# Substitutions in a minibinder against FliS

The target was the flagellar secretion chaperone FliS from Carboxydothermus.

Target sequence: MNNPYAQYQMQNIATAPPEKLLIMLYDGAIKFLKQGLKALDDKKYDDFSYYISRTQDIISELMVTLDMDYEISKNLYQLYDYFMYRLIHGSVKKDRQSIEEVQKHLEELREAWVQAAAVKEKSIKDEG

Starting binder: QKKKKASEAFNQFIKAAFNGLEKEKEALKERRKEVRARRRELKRQIRGWADDDDDDEEAEEEYLENNGGLKLLEEFLERFREAVEAQ

Folding the sequences together gives this model.
Amino acid sequence: MNNPYAQYQMQNIATAPPEKLLIMLYDGAIKFLKQGLKALDDKKYDDFSYYISRTQDIISELMVTLDMDYEISKNLYQLYDYFMYRLIHGSVKKDRQSIEEVQKHLEELREAWVQAAAVKEKSIKDEG
Amino acid sequence: QKKKKASEAFNQFIKAAFNGLEKEKEALKERRKEVRARRRELKRQIRGWADDDDDDEEAEEEYLENNGGLKLLEEFLERFREAVEAQ
């Protein structure tokens, strides 16, 4: 397997609803970014490059899984492309701010998905 | 009826973001090639920009202005909130 998170996600795909799978990918990316920032602070640049590369792998999978027949997916693709740019820039230039920006945006997106999942769950319960 | 239609709209929104898991293996291979090529292109641009600092700053500022992450995030969140509130 080229990506340990892809292997891990394939195991969980069989049992989890799509919104949970999406949130799990975001959590993995955020975890790698936090590990990368710590490595950067510790001047462990090989570890930094590794963790940022793993984050890029997750962003790539998010881009691959988009269904471009939906208009909102075009906005997501542009956003993921921007994240990819900032991650590569931050890795090459060792720029903490670029990495922190991506982490902040991923956390905001994750929260939006979590809130949407909670509203869906409440709506089903009210019908019940 | 309205609650079930709102749940269906949310499910379609999730499919837009994550439907690749249901696509055929051959279609996914082509998408991976495209994404991998884009990632390589971004690396080439960034490494090329590093060779000339003055030109790199101007090019980077133009890219960020046209593709600002905060603007893209706000647009996505607005559309997402509208879909959720349509319940």
């Amino acid at each position: 397997m080229n990506n340990p998170y892809a292997q891990y996600q394939m195991q969980n795909i069989a049992t989890a609803p799509p919104e949970k799978l999406l949130i799990m990918l975001y959590d993995g990316a955020i975890k790698f970014l936090k590990q990368g920032l710590k490595a950067l602070d510790d001047k462990k640049y090989d570890d930094f490059s590794y963790y940022i590369s793993r984050t890029q792998d997750i962003i790539s999978e998010l881009m691959v899984t988009l269904d471009m027949d939906y208009e909102i997916s075009k906005n997501l693709y542009q956003l993921y492309d921007y994240f990819m740019y900032r991650l590569i820039h931050g890795s090459v230039k060792k720029d903490r701010q670029s990495i922190e920006e991506v982490q902040k945006h991923l956390e905001e997106l994750r929260e939006a998905w979590v809130q949407a999942a909670a509203v869906k769950e409440k709506s089903i319960k009210d019908e019940g | 009826q309205k609650k079930k239609k709102a749940s269906e709209a949310f499910n379609q929104f999730i499919k837009a973001a994550f439907n690749g898991l249901e696509k055929e293996k051959e279609a996914l291979k082509e998408r991976r090639k495209e994404v991998r090529a884009r990632r390589r292109e971004l690396k080439r641009q960034i490494r090329g920009w590093a060779d000339d600092d003055d030109d790199d700053e101007e090019a980077e500022e133009e890219y960020l202005e046209n593709n600002g992450g905060l603007k893209l995030l706000e647009e996505f969140l607005e559309r997402f909130r509208e879909a959720v509130e349509a319940q």

All structures and binding effects described here were computed predictions, not measurements.

## p.Gly20His

Binder Gly20, in helix 1, shared a backbone hydrogen bond with target Thr65. In the modelled complex, the p.Gly20His mutant bound about as favorably as its parent, the best design so far, and was not kept. His20 lay against Thr65 without that bond, so one interaction may have offset the other.

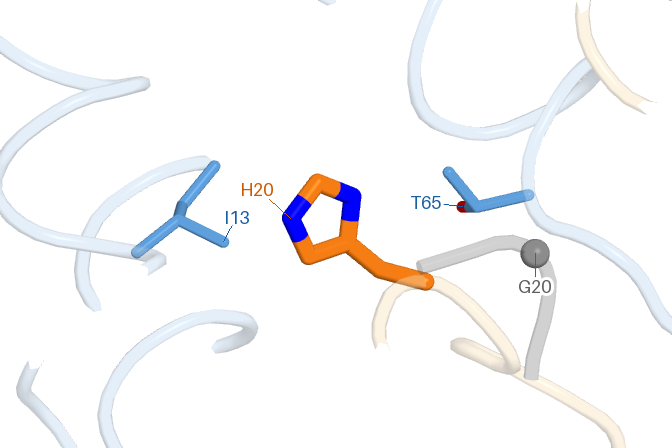
p.Gly20His near target Ile13 and Thr65, with the old residue gray, the new one orange and target residues blue. Dashes in these pictures mark polar contacts in a single prediction; a bond that most other predictions lack is treated as absent in the text.

## p.Arg79Thr/p.Gln87Ser

Binder Arg79, in helix 4, rested on target Ile72 and Asn75, while the terminal Gln87 grazed target Val119. With both substitutions, predicted binding stayed roughly where it was, and the parent remained. Thr79 still reached Ile72, and Ser87 made no lasting contact. Neither long side chain seemed essential.

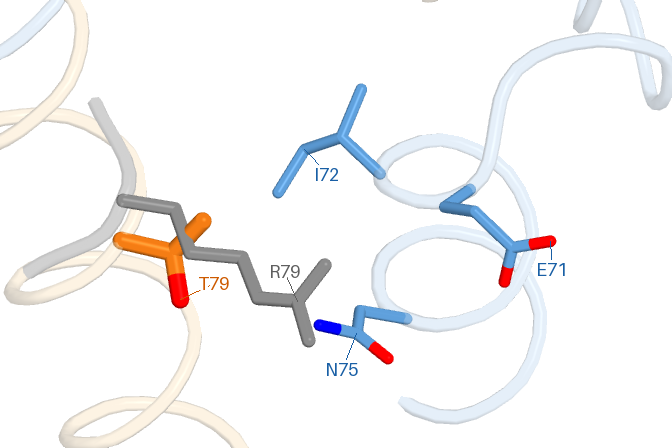
p.Arg79Thr beside target Glu71, Ile72 and Asn75.

## p.Ala16Tyr

Binder Ala16, in helix 1, touched target Tyr70 and hydrogen-bonded through its backbone to target Asp67 and Ser73. Tyrosine here tended to leave predicted binding alone and was not adopted. Tyr16 leaned on Asp67 without those bonds, while binder Leu28 and Phe80 gained contact with target Val64 and Ile72, respectively. The new packing may have balanced the losses.

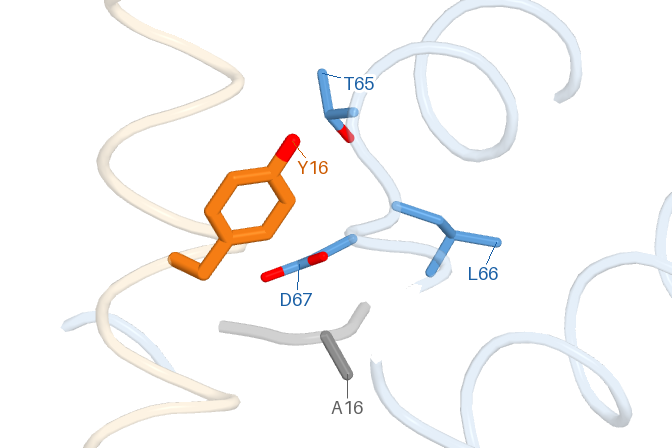
p.Ala16Tyr near target Thr65, Leu66 and Asp67, with the old binder overlaid on the new pose.

## p.Ile14Leu/p.Tyr63Leu

Binder Ile14, in helix 1, contacted target Pro18, Glu19 and Trp113. Binder Tyr63, in helix 3, hydrogen-bonded to target Asp81 and lay against target Tyr85. The predicted verdict was an improved binder, which became the parent.

Leu14 kept Pro18 and Glu19, while binder Phe10 picked up Trp113. Leu63 gave up the hydrogen bond and nestled against target Tyr82 and Tyr85. Those aromatic rings may suit a nonpolar partner, but either substitution could have supplied the gain.

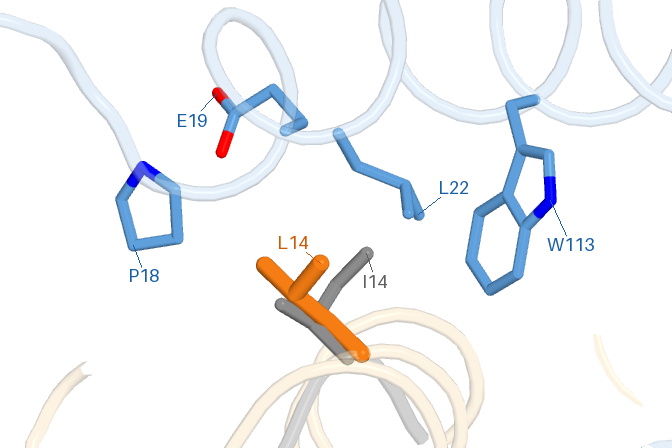
p.Ile14Leu among target Pro18, Glu19, Leu22 and Trp113.

## p.Gly20His/p.Leu42His

Binder Gly20 bonded to the backbone of target Thr65, and binder Leu42, in helix 2, sat against target Met84, Tyr85 and Ile88. In the calculations, this mutant bound far less favorably than the parent and was dropped.

No reliable binding arrangement emerged. Since p.Gly20His alone had been tolerated in the starting design, the likelier cause was polar His42 on a hydrophobic patch, although it was never tried separately.

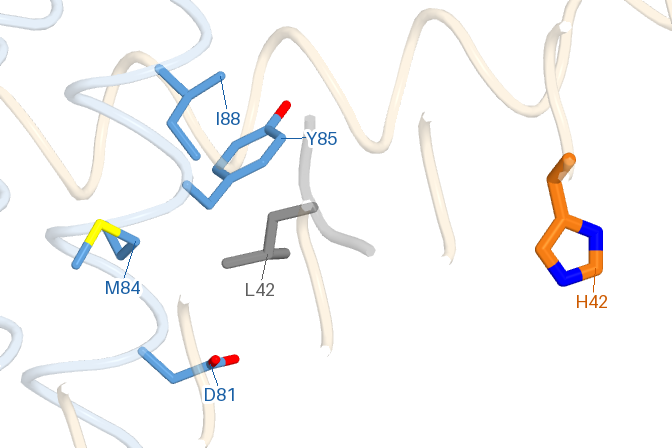
p.Leu42His overlaid on the parent's pose, with target Asp81, Met84, Tyr85 and Ile88.

## p.Phe13Leu/p.Phe76Leu

Binder Phe13, in helix 1, touched target Ile72 and Trp113, and binder Phe76, in helix 4, touched target Ile72, Leu76 and Leu109. When both became leucine, predicted binding got worse, and the parent stayed.

The mutant could not be placed with confidence. Leucine is also hydrophobic, so the size or flat shape of at least one ring probably mattered.

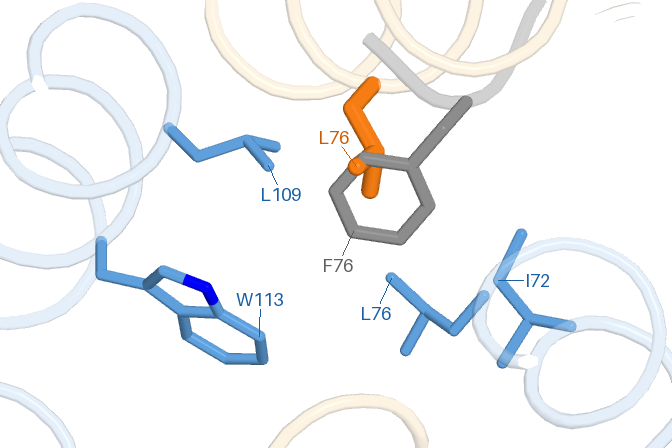
p.Phe76Leu with target Ile72, Leu76, Leu109 and Trp113.

## p.Phe18Gln

Binder Phe18, in helix 1, lay among target Pro18, Leu21, Leu22, Leu25 and Thr65. Glutamine here worsened predicted binding and was rejected. The mutant's position on the target was uncertain, but a polar amide would plausibly be a poor replacement for an aromatic ring on this leucine-rich surface.

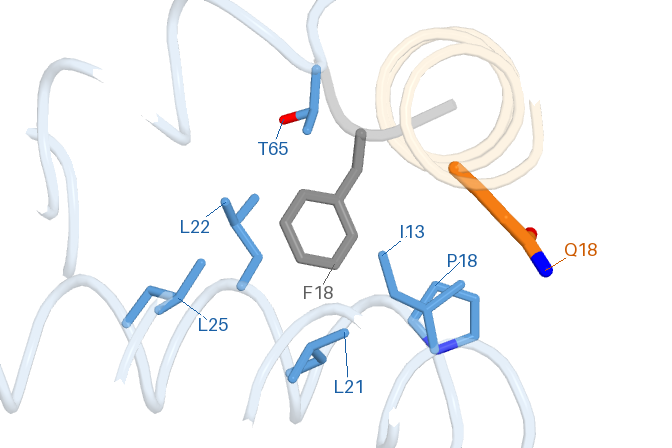
p.Phe18Gln with target Pro18, Leu21, Leu22, Leu25 and Thr65.

## p.Gln12Ala

Binder Gln12, in helix 1, only brushed target Tyr70. The alanine mutant was judged an improved binder in the predictions and became the parent.

Ala12 settled against Tyr70. Nearby, binder Phe10 exchanged target Glu19 and Trp113 for Val119, and binder Leu14 reached target Lys120. A methyl group may have fitted the ring better than a long amide, and alanine's preference for helices could also have helped.

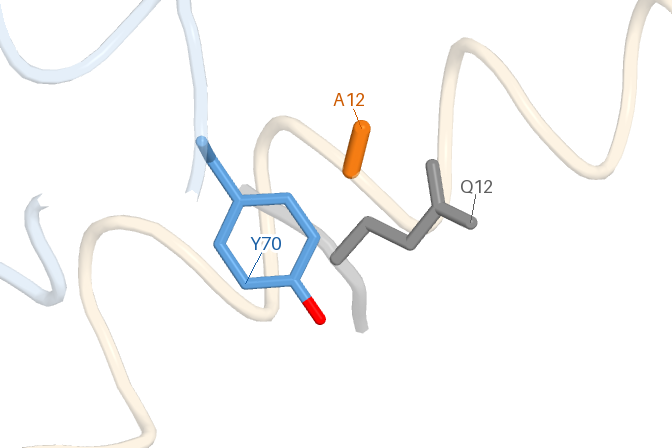
p.Gln12Ala beside target Tyr70.

## p.Ala17Tyr/p.Leu77Arg

Binder Ala17, in helix 1, sat against target Trp113, while binder Leu77, in helix 4, skimmed target Glu108, Leu109 and Ala112. The mutant was computed to bind far less favorably than the parent and was discarded.

The modelling gave no dependable complex. Tyrosine may have been too bulky beside Trp113, or arginine may have disturbed nonpolar packing; this mutant could not separate the two.

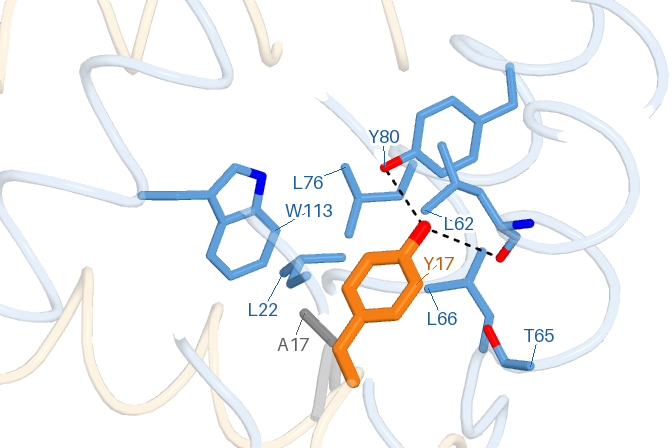
p.Ala17Tyr with surrounding target residues, including Leu22, Leu66, Tyr80 and Trp113.

## p.Phe13Glu/p.Asn19Tyr

In helix 1, binder Phe13 contacted target Ile72, and binder Asn19 touched and hydrogen-bonded to target Asp67. With this pair, predicted binding got much worse, so the parent was retained.

The new contacts could not be assigned reliably. A charge beside hydrophobic Ile72 and the loss of a compact partner for Asp67 were both possible causes.

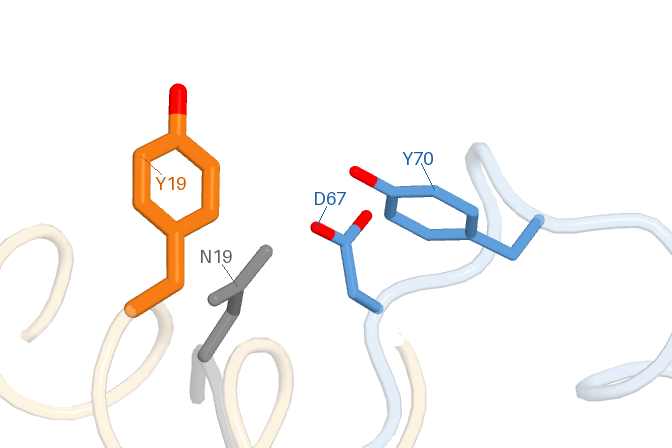
p.Asn19Tyr overlaid on the parent's pose, near target Asp67 and Tyr70.

## p.Arg32Lys/p.Leu73Phe

Binder Arg32, in helix 2, formed a salt bridge with target Glu61 and touched target Val64. Binder Leu73, in helix 4, contacted target Leu79, His105, Glu108 and Leu109. Together the substitutions improved predicted binding and were carried forward.

Lys32 kept Val64 but lost the salt bridge. Phe73 had the same partners as the leucine, and binder Val84 gained target Gln115 and Ala116. The larger ring may have filled its site more fully, although this mutant did not isolate it.

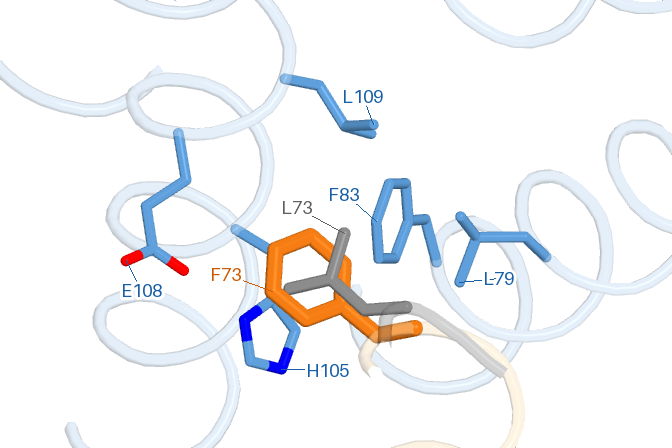
p.Leu73Phe among target Leu79, Phe83, His105, Glu108 and Leu109.

## p.Lys32Arg/p.Arg36Lys

In helix 2, binder Lys32 touched target Val64, and binder Arg36 had no persistent target partner. The computed verdict was a roughly equivalent binder, and the parent stood.

Arg32 recovered its salt bridge with target Glu61, Lys36 stayed unengaged, and binder Glu60 lost contact with target His89. The bridge seemed to be worth little, which indirectly pointed to Phe73 as the source of the preceding gain.

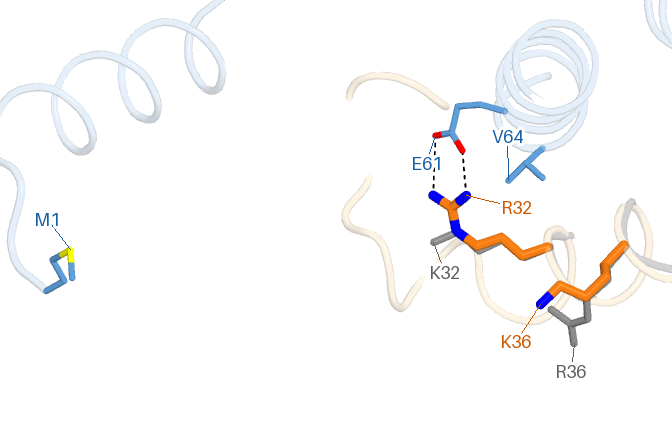
p.Lys32Arg/p.Arg36Lys with target Met1, Glu61 and Val64.

## p.Leu77Arg

Binder Leu77 made only glancing contact with target Glu108, Leu109 and Ala112. In the modelled complex, the arginine mutant bound far less favorably than the parent and was rejected.

Arg77 formed a salt bridge with Glu108, and binder Val84 lost target Gln115, changes that hardly explained so large a drop. Partly burying a charge, or disrupting the binder's own core, may have been costly. This substitution could also have accounted for the p.Ala17Tyr/p.Leu77Arg result, leaving the effect of Tyr17 unknown.

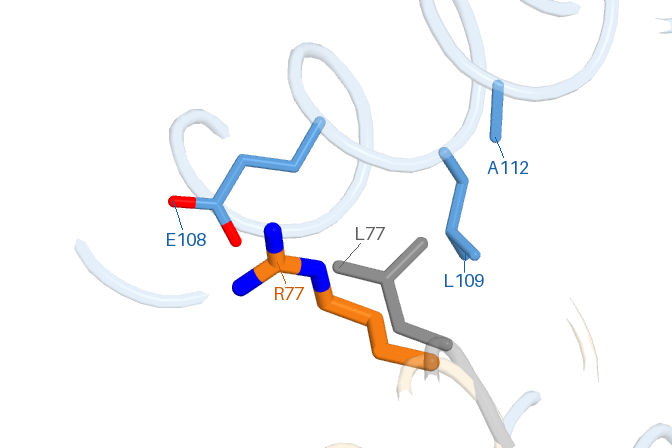
p.Leu77Arg beside target Glu108, Leu109 and Ala112.

## p.Phe18Thr/p.Ile46Val

Binder Phe18 now touched target Pro18, Glu19, Leu22 and Trp113. Binder Ile46, in helix 2, met target Tyr85, Ile88, His89 and Val92. With both side chains shortened, predicted binding got much worse, and neither substitution was kept.

Thr18 lost Glu19 and Trp113, Val46 lost His89, and binder Leu21 came away from target Pro18 and Leu22. Thinner hydrophobic packing at either site was the likely reason.

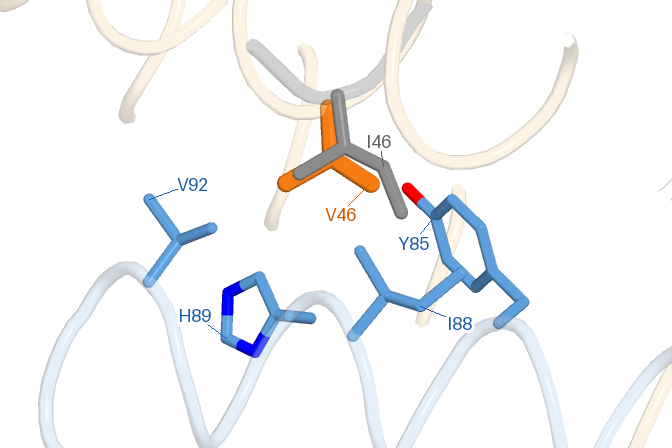
p.Ile46Val with target Tyr85, Ile88, His89 and Val92.

## p.Arg79Gln

In this parent, binder Arg79 formed a salt bridge with target Glu71. Glutamine tended to leave predicted binding alone and was not adopted. Gln79 lacked the bridge and only grazed target Ile72 and Asn75. As with the earlier threonine, the charge seemed dispensable, perhaps because water competes well for exposed ion pairs.

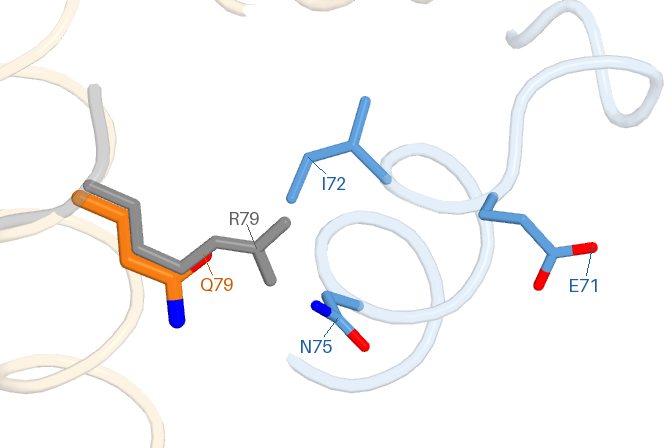
p.Arg79Gln near target Glu71, Ile72 and Asn75.

## p.Val84Ile

Binder Val84, near the end of helix 4, rested on target Gln115 and Ala116. The predicted verdict on isoleucine was an improved binder, and this mutant became the parent. Ile84 kept those partners and also reached target Ala112. Its extra carbon probably covered more of the nonpolar surface around the small alanines.

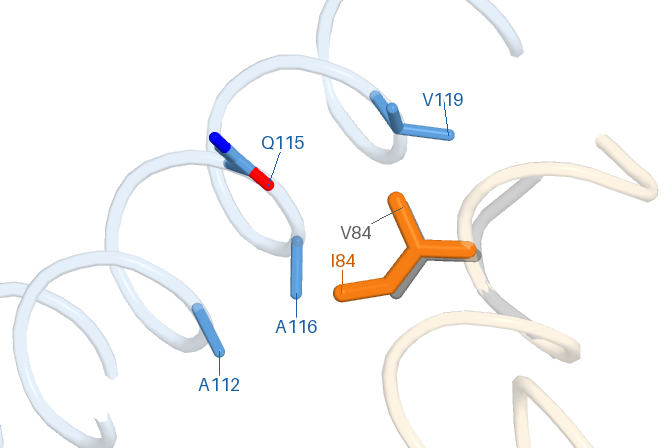
p.Val84Ile with target Ala112, Gln115, Ala116 and Val119.

## p.Phe18Thr/p.Leu21Ile

In helix 1, binder Phe18 contacted target Pro18, Glu19, Leu22 and Trp113, and binder Leu21 contacted target Pro18, Leu22 and Thr65. The pair greatly worsened predicted binding, and the parent was kept.

Thr18 again reached only Pro18 and Leu22, Ile21 traded target Pro18 for target Leu21, and binder Ile84 lost its packing against the target. Every mutant lacking Phe18 had fared worse, making the missing ring the leading suspect, though threonine was never tested alone.

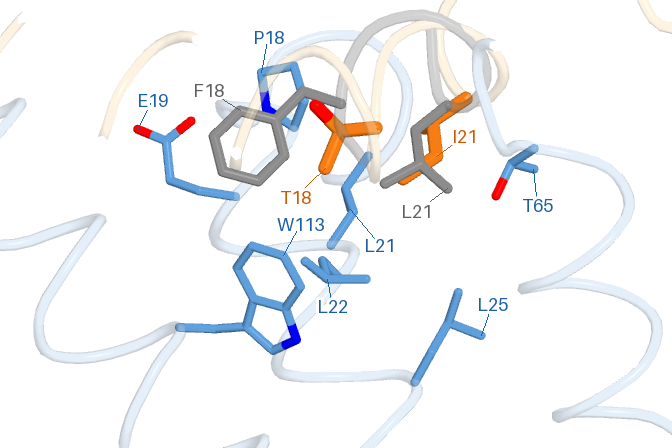
p.Phe18Thr/p.Leu21Ile with target residues including Pro18, Leu21, Leu22, Thr65 and Trp113.

## The final design

The best design overall was p.Gln12Ala/p.Ile14Leu/p.Arg32Lys/p.Tyr63Leu/p.Leu73Phe/p.Val84Ile. It was predicted to bind far better than the starting binder, with a confidently modelled interface.

Final binder: QKKKKASEAFNAFLKAAFNGLEKEKEALKERKKEVRARRRELKRQIRGWADDDDDDEEAEEELLENNGGLKLFEEFLERFREAIEAQ

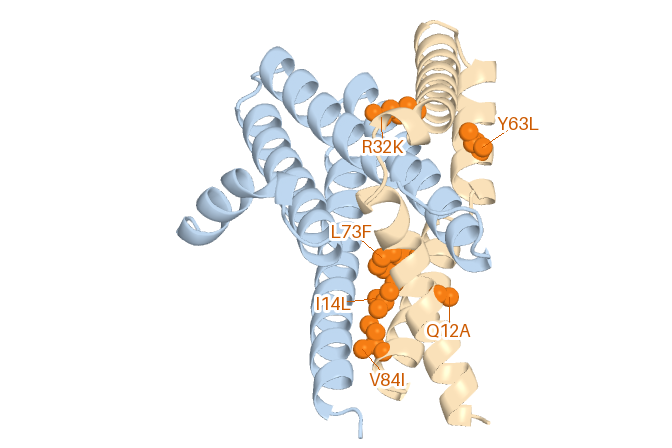
The whole final complex, with the target pale blue, the binder pale orange and the substituted side chains as orange spheres.

## What FliS wanted from a binder

The predictions favored well-fitted hydrophobic side chains. Aromatic rings appeared to suit binder position 18, against target Pro18, Leu22 and Trp113, and binder positions 13, 73 and 76, on the surface formed by target Ile72, Leu76, Leu79 and Leu109. Binder Leu42, Ile46 and Leu63 supplied aliphatic packing around target Tyr85. The gains traced to single substitutions came from small Ala12 beside target Tyr70 and larger Ile84 beside target Ala112.

The final model also retained hydrogen bonds from binder Ala16, Asn19 and Gly20 to the target's Thr65–Asp67 stretch, and salt bridges from binder Arg38 and Arg39 to target Asp81 and Asp57, respectively. Those bridges went untested, whereas the ones from binder positions 32 and 79 seemed optional.

The predictions argued against replacing binder Phe18 with a smaller polar residue, and against arginine at position 77, even with a new salt bridge. On the weaker evidence of paired substitutions, they also disfavored polar or charged residues at binder positions 13 and 42, and shrinking Phe13 and Phe76 together.